# Designing a Nanobody Against an Acidic Rieske-Domain Surface

A glutamate in one of the target's loops is the most distinctive residue of this site. Its side chain carries a negative charge, and other glutamates lie around the same surface, so it offers a binder a natural partner for a positively charged side chain. Between these acidic residues run strands and loops rich in small and nonpolar residues. A binder must therefore satisfy two kinds of chemistry at once.

The target is a Rieske domain-containing protein from an Acidobacteriota bacterium. Rieske domains typically hold an iron-sulfur cluster through cysteine and histidine residues. The binder is a nanobody, a single antibody domain that reaches its target mainly through three loops, CDR1, CDR2 and CDR3. Structures and effects on binding are, throughout this text, inferred by computation and not observed in experiments.

Target sequence: MAEWVKVMELEAIPPEGGYALAGEEEILLVRDGQQVFAIGYLCSHQDMELEGGAREGGTWVCPHHGARFDLRTGEAVSMPAVDPVPVFPTRVEDGWVYVRLGGKP

Starting nanobody sequence: QVQLQESGGGLVQAGGSLRLSCTASGRLFIPAEMGWFRQAPGKEREFVATVTWRTGSTDYADSVKGRFTISRDNAKNTVYLQMNSLKPEDTAVYYCAANRFVSRGRRVPFAYWGQGTQVTVSS

Computed backbone of the complex, before any changes:
């Protein structure tokens, strides 16, 4: 069942990415001004955490081996990653970030 | 709705030990970080300890470092605070707190709080 989960305050998202749990989903929150992106916390290359990386335009750069992922689609856009990471819809309401869980039928 | 339930408080003599527990429950709630805070009469609530769900990383207030140990049981969504070498100044209501995110420190407000459990250390 699709469901919006209130996860963290927008202002609390650090520039190196915010780690959150929405149900069982481990999520990296990435802030760009008043906009937030939510992607899977683990890099698809070697399941290393994406926290600690950097945003470069519309991409997130993995801190471990420099794999890049499109923040809107989750697609790997540079080596060494090939497979995408999951993406989750977000909403900011009253200063809080909500993430829609997309892991249900 | 999210609920945090503390237990294990009580009266103990100085130098003694107590173990506090706190269990988190709620729909779609696995806490990414849990912690303990305390408030003595007439004082502001102060940070005691935190632990993260993913890695077990801990942090402690200087006043309790070496005497208190925070730990967790992820399967039970439960955090523990082992309090050794208790002093009268440790007397306070101890509150469990939790967030769906990792605060990277104790300065970010916790969204969920228990009702507290009294710890009284007599001299």
């Amino acid at each position: 069942m699709a469901e919006w989960v209130k996860v963290m305050e927008l202002e609390a998202i650090p520039p190196e990415g915010g780690y959150a749990l929405a149900g069982e989903e481990e999520i990296l929150l990435v802030r760009d001004g008043q906009q937030v992106f939510a992607i899977g916390y683990l890099c698809s290359h070697q399941d290393m955490e994406l926290e600690g990386g950097a945003r470069e335009g519309g991409t997130w750069v993995c801190p471990h081996h420099g794999a890049r992922f499109d923040l809107r689609t989750g697609e790997a856009v540079s080596m060494p990653a090939v497979d995408p990471v999951p993406v989750f819809p977000t909403r900011v309401e009253d200063g809080w970030v909500y993430v829609r869980l997309g892991g249900k039928p | 709705q999210v609920q945090l339930q503390e237990s294990g408080g009580g009266l103990v003599q100085a130098g003694g030990s107590l173990r506090l527990s706190c269990t988190a429950s709620g729909r779609l709630f696995i806490p990414a970080e849990m912690g303990w805070f305390r408030q003595a009469p007439g004082k502001e609530r102060e940070f005691v300890a935190t632990v993260t769900w993913r890695t077990g990383s801990t942090d402690y207030a200087d006043s309790v470092k070496g005497r208190f140990t925070i730990s967790r049981d992820n399967a039970k969504n439960t955090v523990y605070l082992q309090m050794n070498s208790l002093k009268p100044e440790d007397t306070a209501v101890y509150y469990c707190a939790a967030n769906r995110f990792v605060s990277r420190g104790r300065r970010v407000p916790f969204a969920y709080w228990g009702q507290g459990t009294q710890v009284t250390v007599s001299s």

Residues are numbered sequentially along each chain shown, not by an antibody scheme. The glutamate described above is the target's Glu51. In the starting model, the binder's Arg104, in CDR3, formed a salt bridge with it. Also in CDR3, Arg100 lay along the target strand containing Val5, Lys6 and Val7, while Phe101 packed against Met8 and Ala20. In CDR1, Arg27 paired with the target's Glu3, and Leu28, Ile30 and Ala32 made largely nonpolar contacts. In CDR2, Trp53 covered Leu21 and Glu26, and Arg54 formed a salt bridge with Glu26. This was the first parent sequence.

## 1. A111E

The first mutant carried A111E, a replacement near the end of CDR3. It ranked far worse than the parent sequence, which was kept.

In the parent, the binder's Ala111 only grazed the target's Trp96. The mutant gave no reliable placement, so no new contacts can be described. A likely reason is that glutamate was too large and too polar for a spot that had held a small, nonpolar side chain beside an aromatic one.

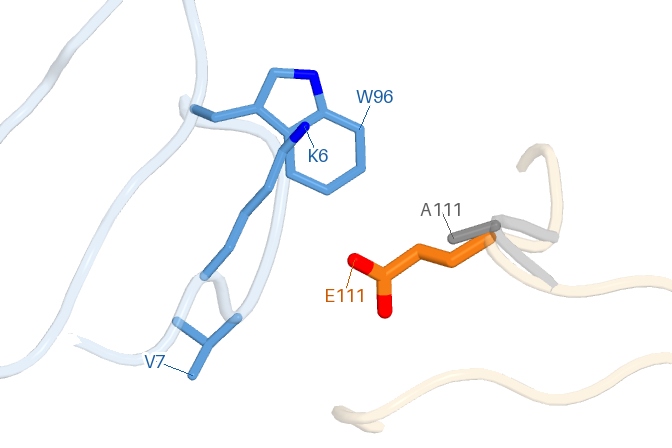
Close-up of A111E laid onto the earlier design's pose, with the old side chain gray, the new one orange, and the target's Lys6, Val7 and Trp96 blue. Dashes in these pictures mark polar contacts in a single prediction; the text follows the consensus of the predictions, so the two can differ.

## 2. R100A and A111E

This mutant combined R100A with A111E, both in CDR3. It ranked far worse, and the parent sequence was unchanged.

The binder's Arg100 had packed on the target's Val5 and Val7, and its side chain had hydrogen-bonded to the backbone of Lys6. Its own backbone paired with that of Leu21. Alanine could not reproduce the side-chain hydrogen bond, but the model was too uncertain to show what replaced it. Since A111E had already ranked far worse alone, this result gave no separate verdict on R100A.

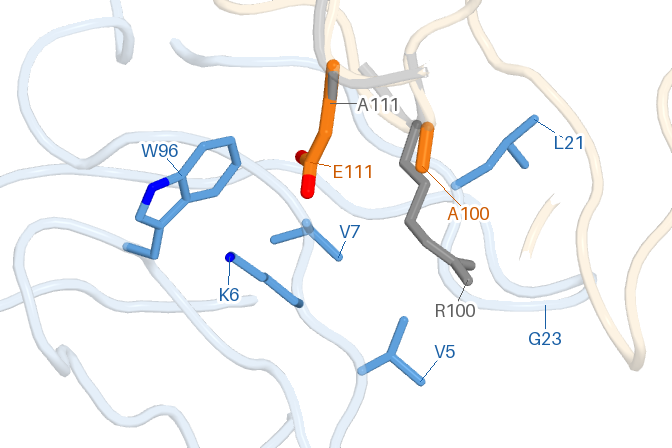
Close-up of R100A and A111E laid onto the earlier design's pose, with the target's Val5, Lys6, Val7, Leu21, Gly23 and Trp96.

## 3. L28G and R100S

Here L28G in CDR1 was joined to R100S in CDR3. The mutant ranked far worse and was not carried forward.

The binder's Leu28 had packed on the target's Glu3 and Gly23, a contact that glycine, with no side chain beyond a hydrogen, could hardly replace. R100S exchanged a long, charged side chain for a short, polar one. No dependable binding arrangement emerged, and the pair was not separated, so the blame cannot be divided between the two replacements.

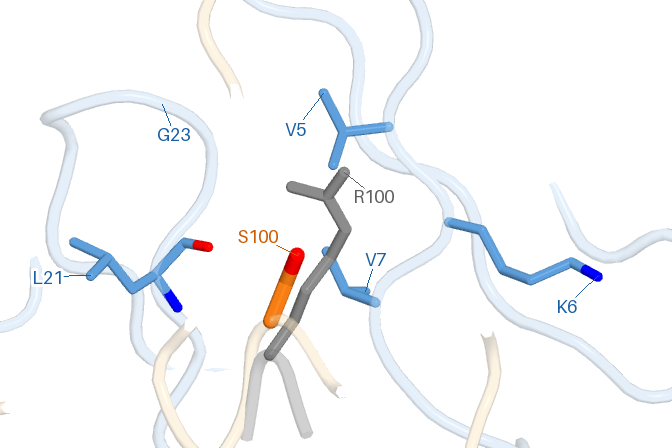
Close-up of R100S, with the target's Val5, Lys6, Val7, Leu21 and Gly23.

## 4. R100T

This mutant carried a single replacement, R100T. It ranked far better, with a much stronger modelled interaction, and became the new parent sequence.

Arginine's packing on the target's Val5 and Val7 disappeared, as did its hydrogen bond to the backbone of Lys6. The threonine side chain instead hydrogen-bonded to the backbone of Val7, and the backbone pairing with Leu21 survived. Elsewhere, the binder's Arg54 now packed on Glu49, and Phe101 reached Ile13 and Pro14. A compact, uncharged side chain probably suited this stretch better, since the neighboring valines offer no partner for arginine's charge.

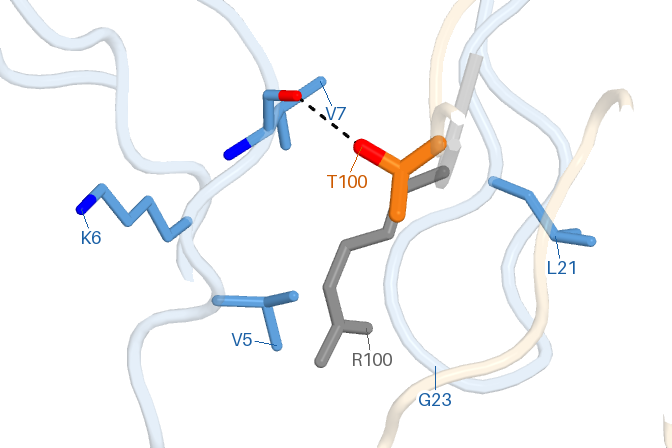
Close-up of R100T, with the target's Val5, Lys6, Val7, Leu21 and Gly23.

## 5. W53N

The next mutant tested W53N in CDR2. It ranked about the same as the parent sequence and was not adopted.

The binder's Trp53 had packed on the target's Leu21 and Glu26, whereas Asn53 kept only the contact with Leu21. The backbone of Leu28 gained a hydrogen bond with the backbone of Gly23, but Arg104 lost its salt bridge with Glu49. These changes may have roughly offset one another. The broad aromatic side chain, at least, did not appear essential here.

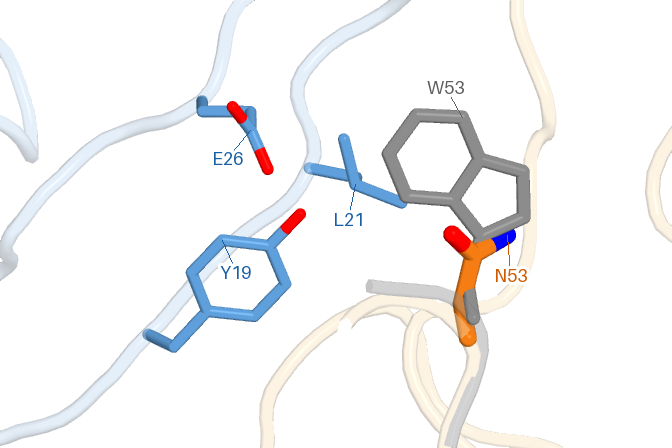
Close-up of W53N, with the target's Tyr19, Leu21 and Glu26.

## 6. W53I and V102Y

This mutant paired W53I in CDR2 with V102Y in CDR3. The modelled interaction got weaker, and the parent sequence was retained.

Ile53 packed on the target's Tyr19 and Leu21 but gave up tryptophan's contact with Glu26. Tyr102 preserved both features of the original Val102: packing on Tyr19 and backbone pairing with it. The contacts therefore do not explain the lower rank, and neither replacement can be singled out.

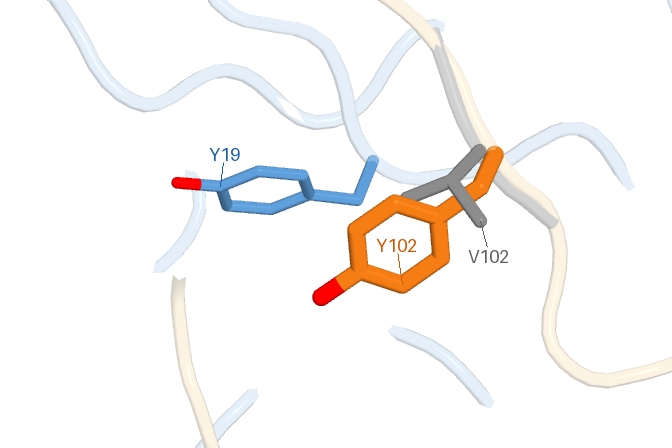
Close-up of V102Y, with the target's Tyr19.

## 7. R104S and R106S

Two CDR3 arginines were replaced together, as R104S and R106S. The mutant ranked far worse and was set aside.

In the parent, the binder's Arg104 formed salt bridges with the target's Glu49 and Glu51. It also packed on Glu51, while its side chain and its backbone each hydrogen-bonded to that residue's backbone. Arg106 packed on Pro14 and formed a salt bridge with Glu16. With both serines in place, the predicted complex was no longer well defined. Serine is uncharged and cannot form such salt bridges, which probably contributed, though the share of each position is unknown.

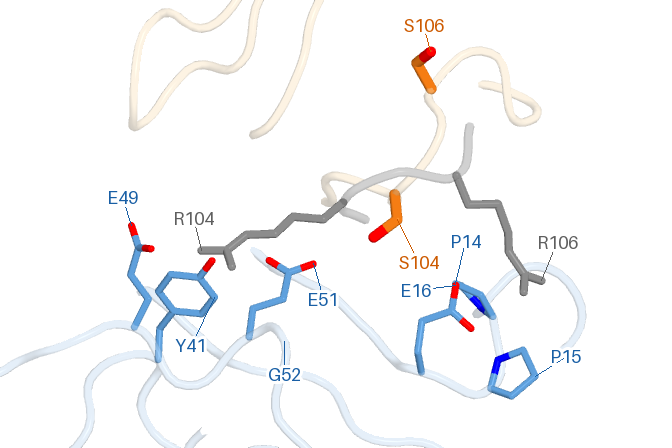
Close-up of R104S and R106S laid onto the earlier design's pose, with the target's Pro14, Pro15, Glu16, Tyr41, Glu49, Glu51 and Gly52.

## 8. R27K and V108G

This mutant joined R27K in CDR1 to V108G in CDR3. It ranked far worse, leaving the parent sequence in place.

The binder's Arg27 had formed a salt bridge with the target's Glu3, and lysine would have kept the positive charge. Val108 had packed on Met8 and Pro14, and glycine removed that nonpolar side chain. Its loss is a plausible cause, but the two replacements were not separated, and the uncertain model left no contacts to compare.

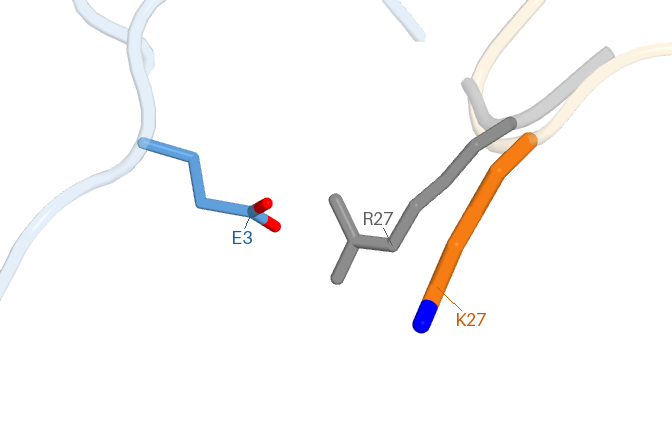
Close-up of R27K laid onto the earlier design's pose, with the target's Glu3.

## 9. A111E in the Thr100 parent

A111E was introduced again, this time beside Thr100. The mutant ranked far worse, so the parent sequence did not change.

In this parent, the binder's Ala111 packed more definitely on the target's Trp96 than it had at the start. The glutamate mutant again yielded no trustworthy interface. The earlier inference still fits: a larger, charged side chain was poorly suited to the place of a small one beside tryptophan.

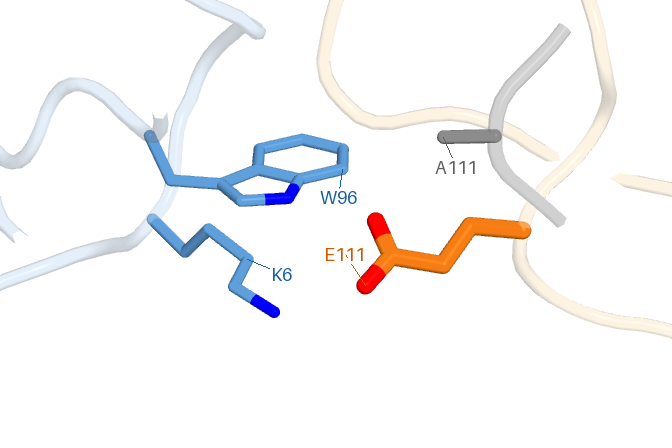
Close-up of A111E, with the target's Lys6 and Trp96.

## 10. P31G

The replacement P31G altered CDR1. The mutant ranked far worse and was not kept.

The binder's Pro31 had only a marginal contact with the target's Leu21, and Gly31 had much the same. The visible losses lay elsewhere: Arg54 no longer packed on Glu49, and Phe101 no longer packed on Ile13 or Pro14. Direct contact at position 31 therefore does not explain the result, and the model does not show how the replacement led to those distant losses.

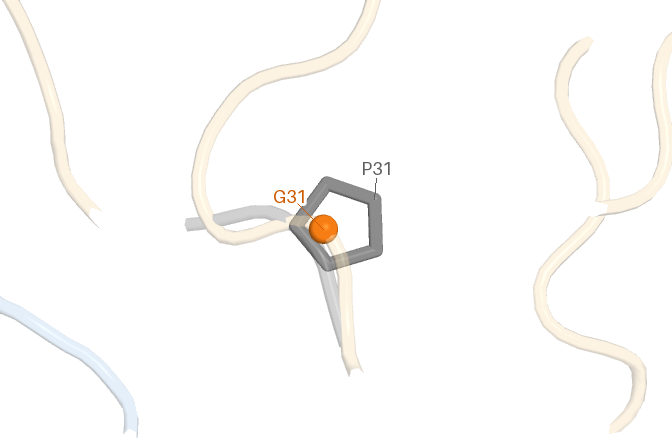
Close-up of P31G, where no target residue is close enough to be drawn.

## 11. F101N

This mutant replaced a CDR3 aromatic residue through F101N. It ranked far worse, and the parent sequence stood.

The binder's Phe101 had packed on the target's Met8, Ile13, Pro14, Gly17, Gly18 and Leu29. Asparagine is smaller and polar, so it was probably a poor substitute in this largely nonpolar pocket. No well-supported pose remained from which to read its contacts.

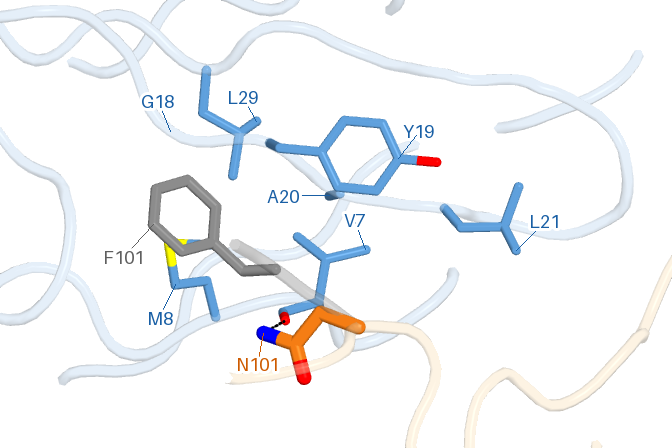
Close-up of F101N, with the target's Val7, Met8, Gly18, Tyr19, Ala20, Leu21 and Leu29.

## 12. R104H and P109Q

R104H and P109Q were introduced together in CDR3. The mutant ranked far worse and was not carried forward.

The binder's Arg104 still held its salt bridges with the target's Glu49 and Glu51 in the parent, whereas Pro109 lay only at the margin of Met8 and Ala12. Histidine is shorter than arginine and often uncharged, so weaker pairing with the glutamates is a reasonable suspicion. P109Q changed at the same time, however, and the model could not resolve the new interface.

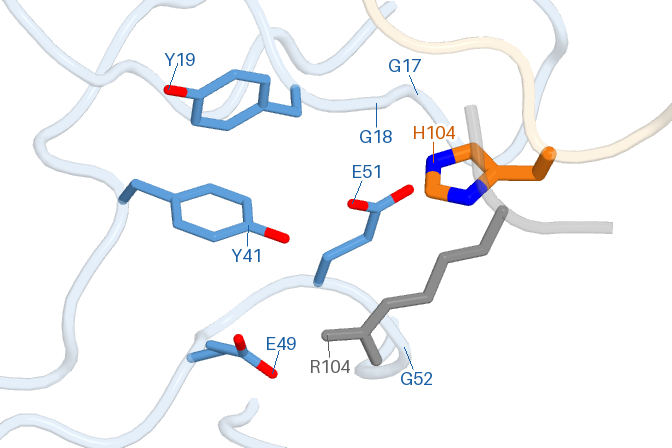
Close-up of R104H laid onto the earlier design's pose, with the target's Gly17, Gly18, Tyr19, Tyr41, Glu49, Glu51 and Gly52.

## 13. I30N and T100A

This mutant combined I30N in CDR1 with T100A in CDR3. It ranked better than the parent sequence and replaced it, so both changes were carried forward.

The binder's Ile30 had packed on the target's Leu21 and Glu24. Asn30 kept the contact with Leu21, and its side chain hydrogen-bonded to the backbone of Gly23. Ala100 lost threonine's hydrogen bond to the backbone of Val7 but packed on Val7 and kept the backbone pairing with Leu21. Leu28 also gained packing on Leu101. The new polar contact of Asn30 may have helped, but the gain belongs to the pair.

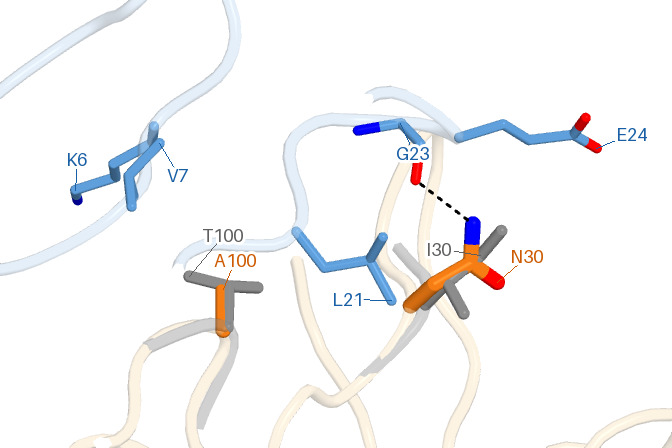
Close-up of I30N and T100A, with the target's Lys6, Val7, Leu21, Gly23 and Glu24.

## 14. A111H

A111H placed histidine near the end of CDR3. The mutant ranked far worse, and the parent sequence was retained.

In this parent, the binder's Ala111 again made only slight contact with the target's Trp96. Histidine is aromatic, yet no convincing interface was modelled. Like glutamate, it is larger and more polar than alanine, which may be why neither was tolerated.

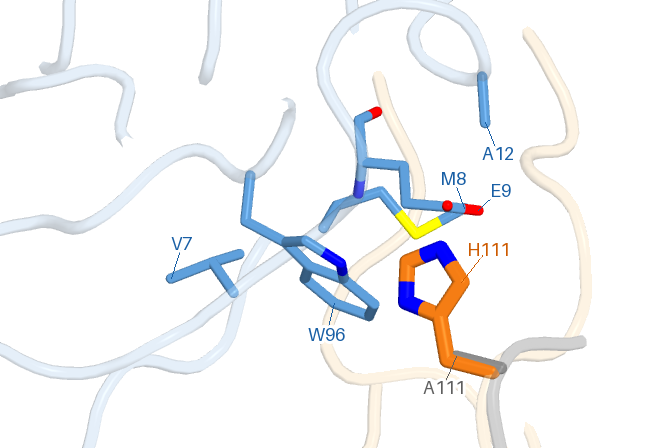
Close-up of A111H laid onto the earlier design's pose, with the target's Val7, Met8, Glu9, Ala12 and Trp96.

## 15. N30I and R104K

This mutant returned position 30 to isoleucine through N30I and added R104K. It ranked about the same as the parent sequence and was not adopted.

Ile30 regained packing on the target's Glu24 but lost the side-chain hydrogen bond to Gly23. Lys104 kept the salt bridge with Glu49, the packing on Glu51 and its own backbone hydrogen bond to Glu51. It lost the salt bridge with Glu51 and the side-chain hydrogen bond to that residue's backbone. Ala32 gained packing on Leu21, while Phe101 lost its contact with Ala20. Lysine's retained positive charge probably preserved much of the pairing, although the two replacements could have masked each other's effects.

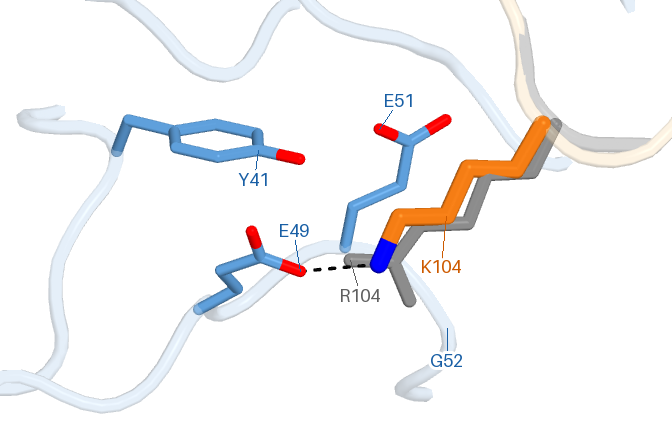
Close-up of R104K, with the target's Tyr41, Glu49, Glu51 and Gly52.

## 16. F101P

F101P replaced the CDR3 phenylalanine with proline. The mutant ranked far worse, and the parent sequence was kept.

The binder's Phe101 had packed on the target's Met8, Ile13, Pro14, Gly17, Gly18, Tyr19, Ala20 and Leu29. Proline is nonpolar but smaller and not aromatic, so it probably could not fill the same space. No clear binding mode was predicted.

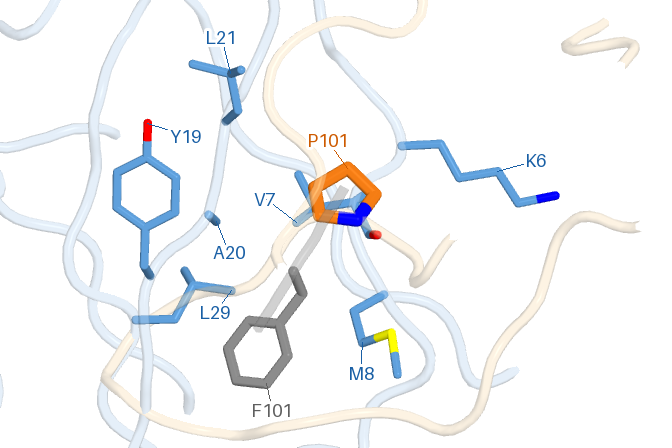
Close-up of F101P laid onto the earlier design's pose, with the target's Lys6, Val7, Met8, Tyr19, Ala20, Leu21 and Leu29.

## The final design

The best sequence overall was the mutant that joined I30N and T100A to the earlier parent. Relative to the starting nanobody, it carried I30N and R100A, and it ranked far better.

Final nanobody sequence: QVQLQESGGGLVQAGGSLRLSCTASGRLFNPAEMGWFRQAPGKEREFVATVTWRTGSTDYADSVKGRFTISRDNAKNTVYLQMNSLKPEDTAVYYCAANAFVSRGRRVPFAYWGQGTQVTVSS

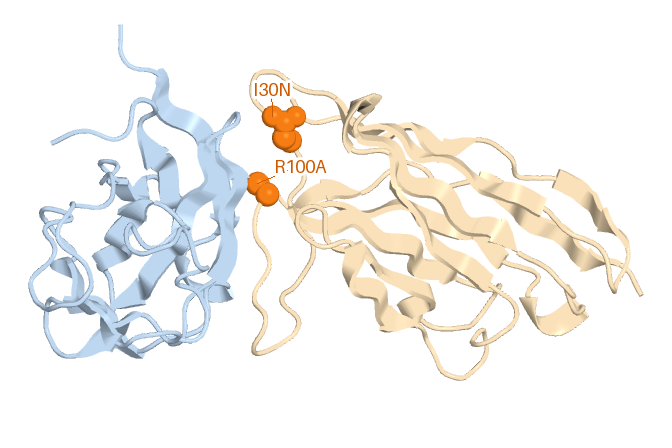
The whole final complex, with the target pale blue, the binder pale orange, and the side chains that differ from the start shown as orange spheres.

## What this target wants from a binder

The predictions favored a large aromatic side chain at binder position 101. Phenylalanine filled a mostly nonpolar pocket around the target's Met8, Pro14 and Leu29, and both asparagine and proline ranked far worse there as single replacements.

They also favored positive charge facing the acidic residues. Arg104 paired with Glu49 and Glu51, and lysine was accommodated there alongside N30I. Serine and histidine appeared only in far worse mutants that carried a second replacement, so caution about them is sensible but not proven. Arg106 with Glu16, Arg54 with Glu26 and Glu49, and Arg27 with Glu3 extended the same pattern, although no replacement at these positions was tested alone.

Position 100 favored a small, uncharged side chain over arginine. Threonine showed this alone, and alanine worked in company with I30N. Position 111 favored alanine beside Trp96, and the larger, polar glutamate and histidine are best avoided. Pro31 was also worth keeping, even though its contacts did not reveal why.

Other positions gave more freedom or less certainty. Position 30 accepted asparagine or isoleucine, and asparagine at position 53 performed about as well as tryptophan. Leu28 and Val108 supplied nonpolar packing, and glycine at either is a doubtful choice, though each was tested only with a partner. The backbones at positions 100 and 102 paired with Leu21 and Tyr19, so changes there should preserve the path of the loop as well as suit the side chain.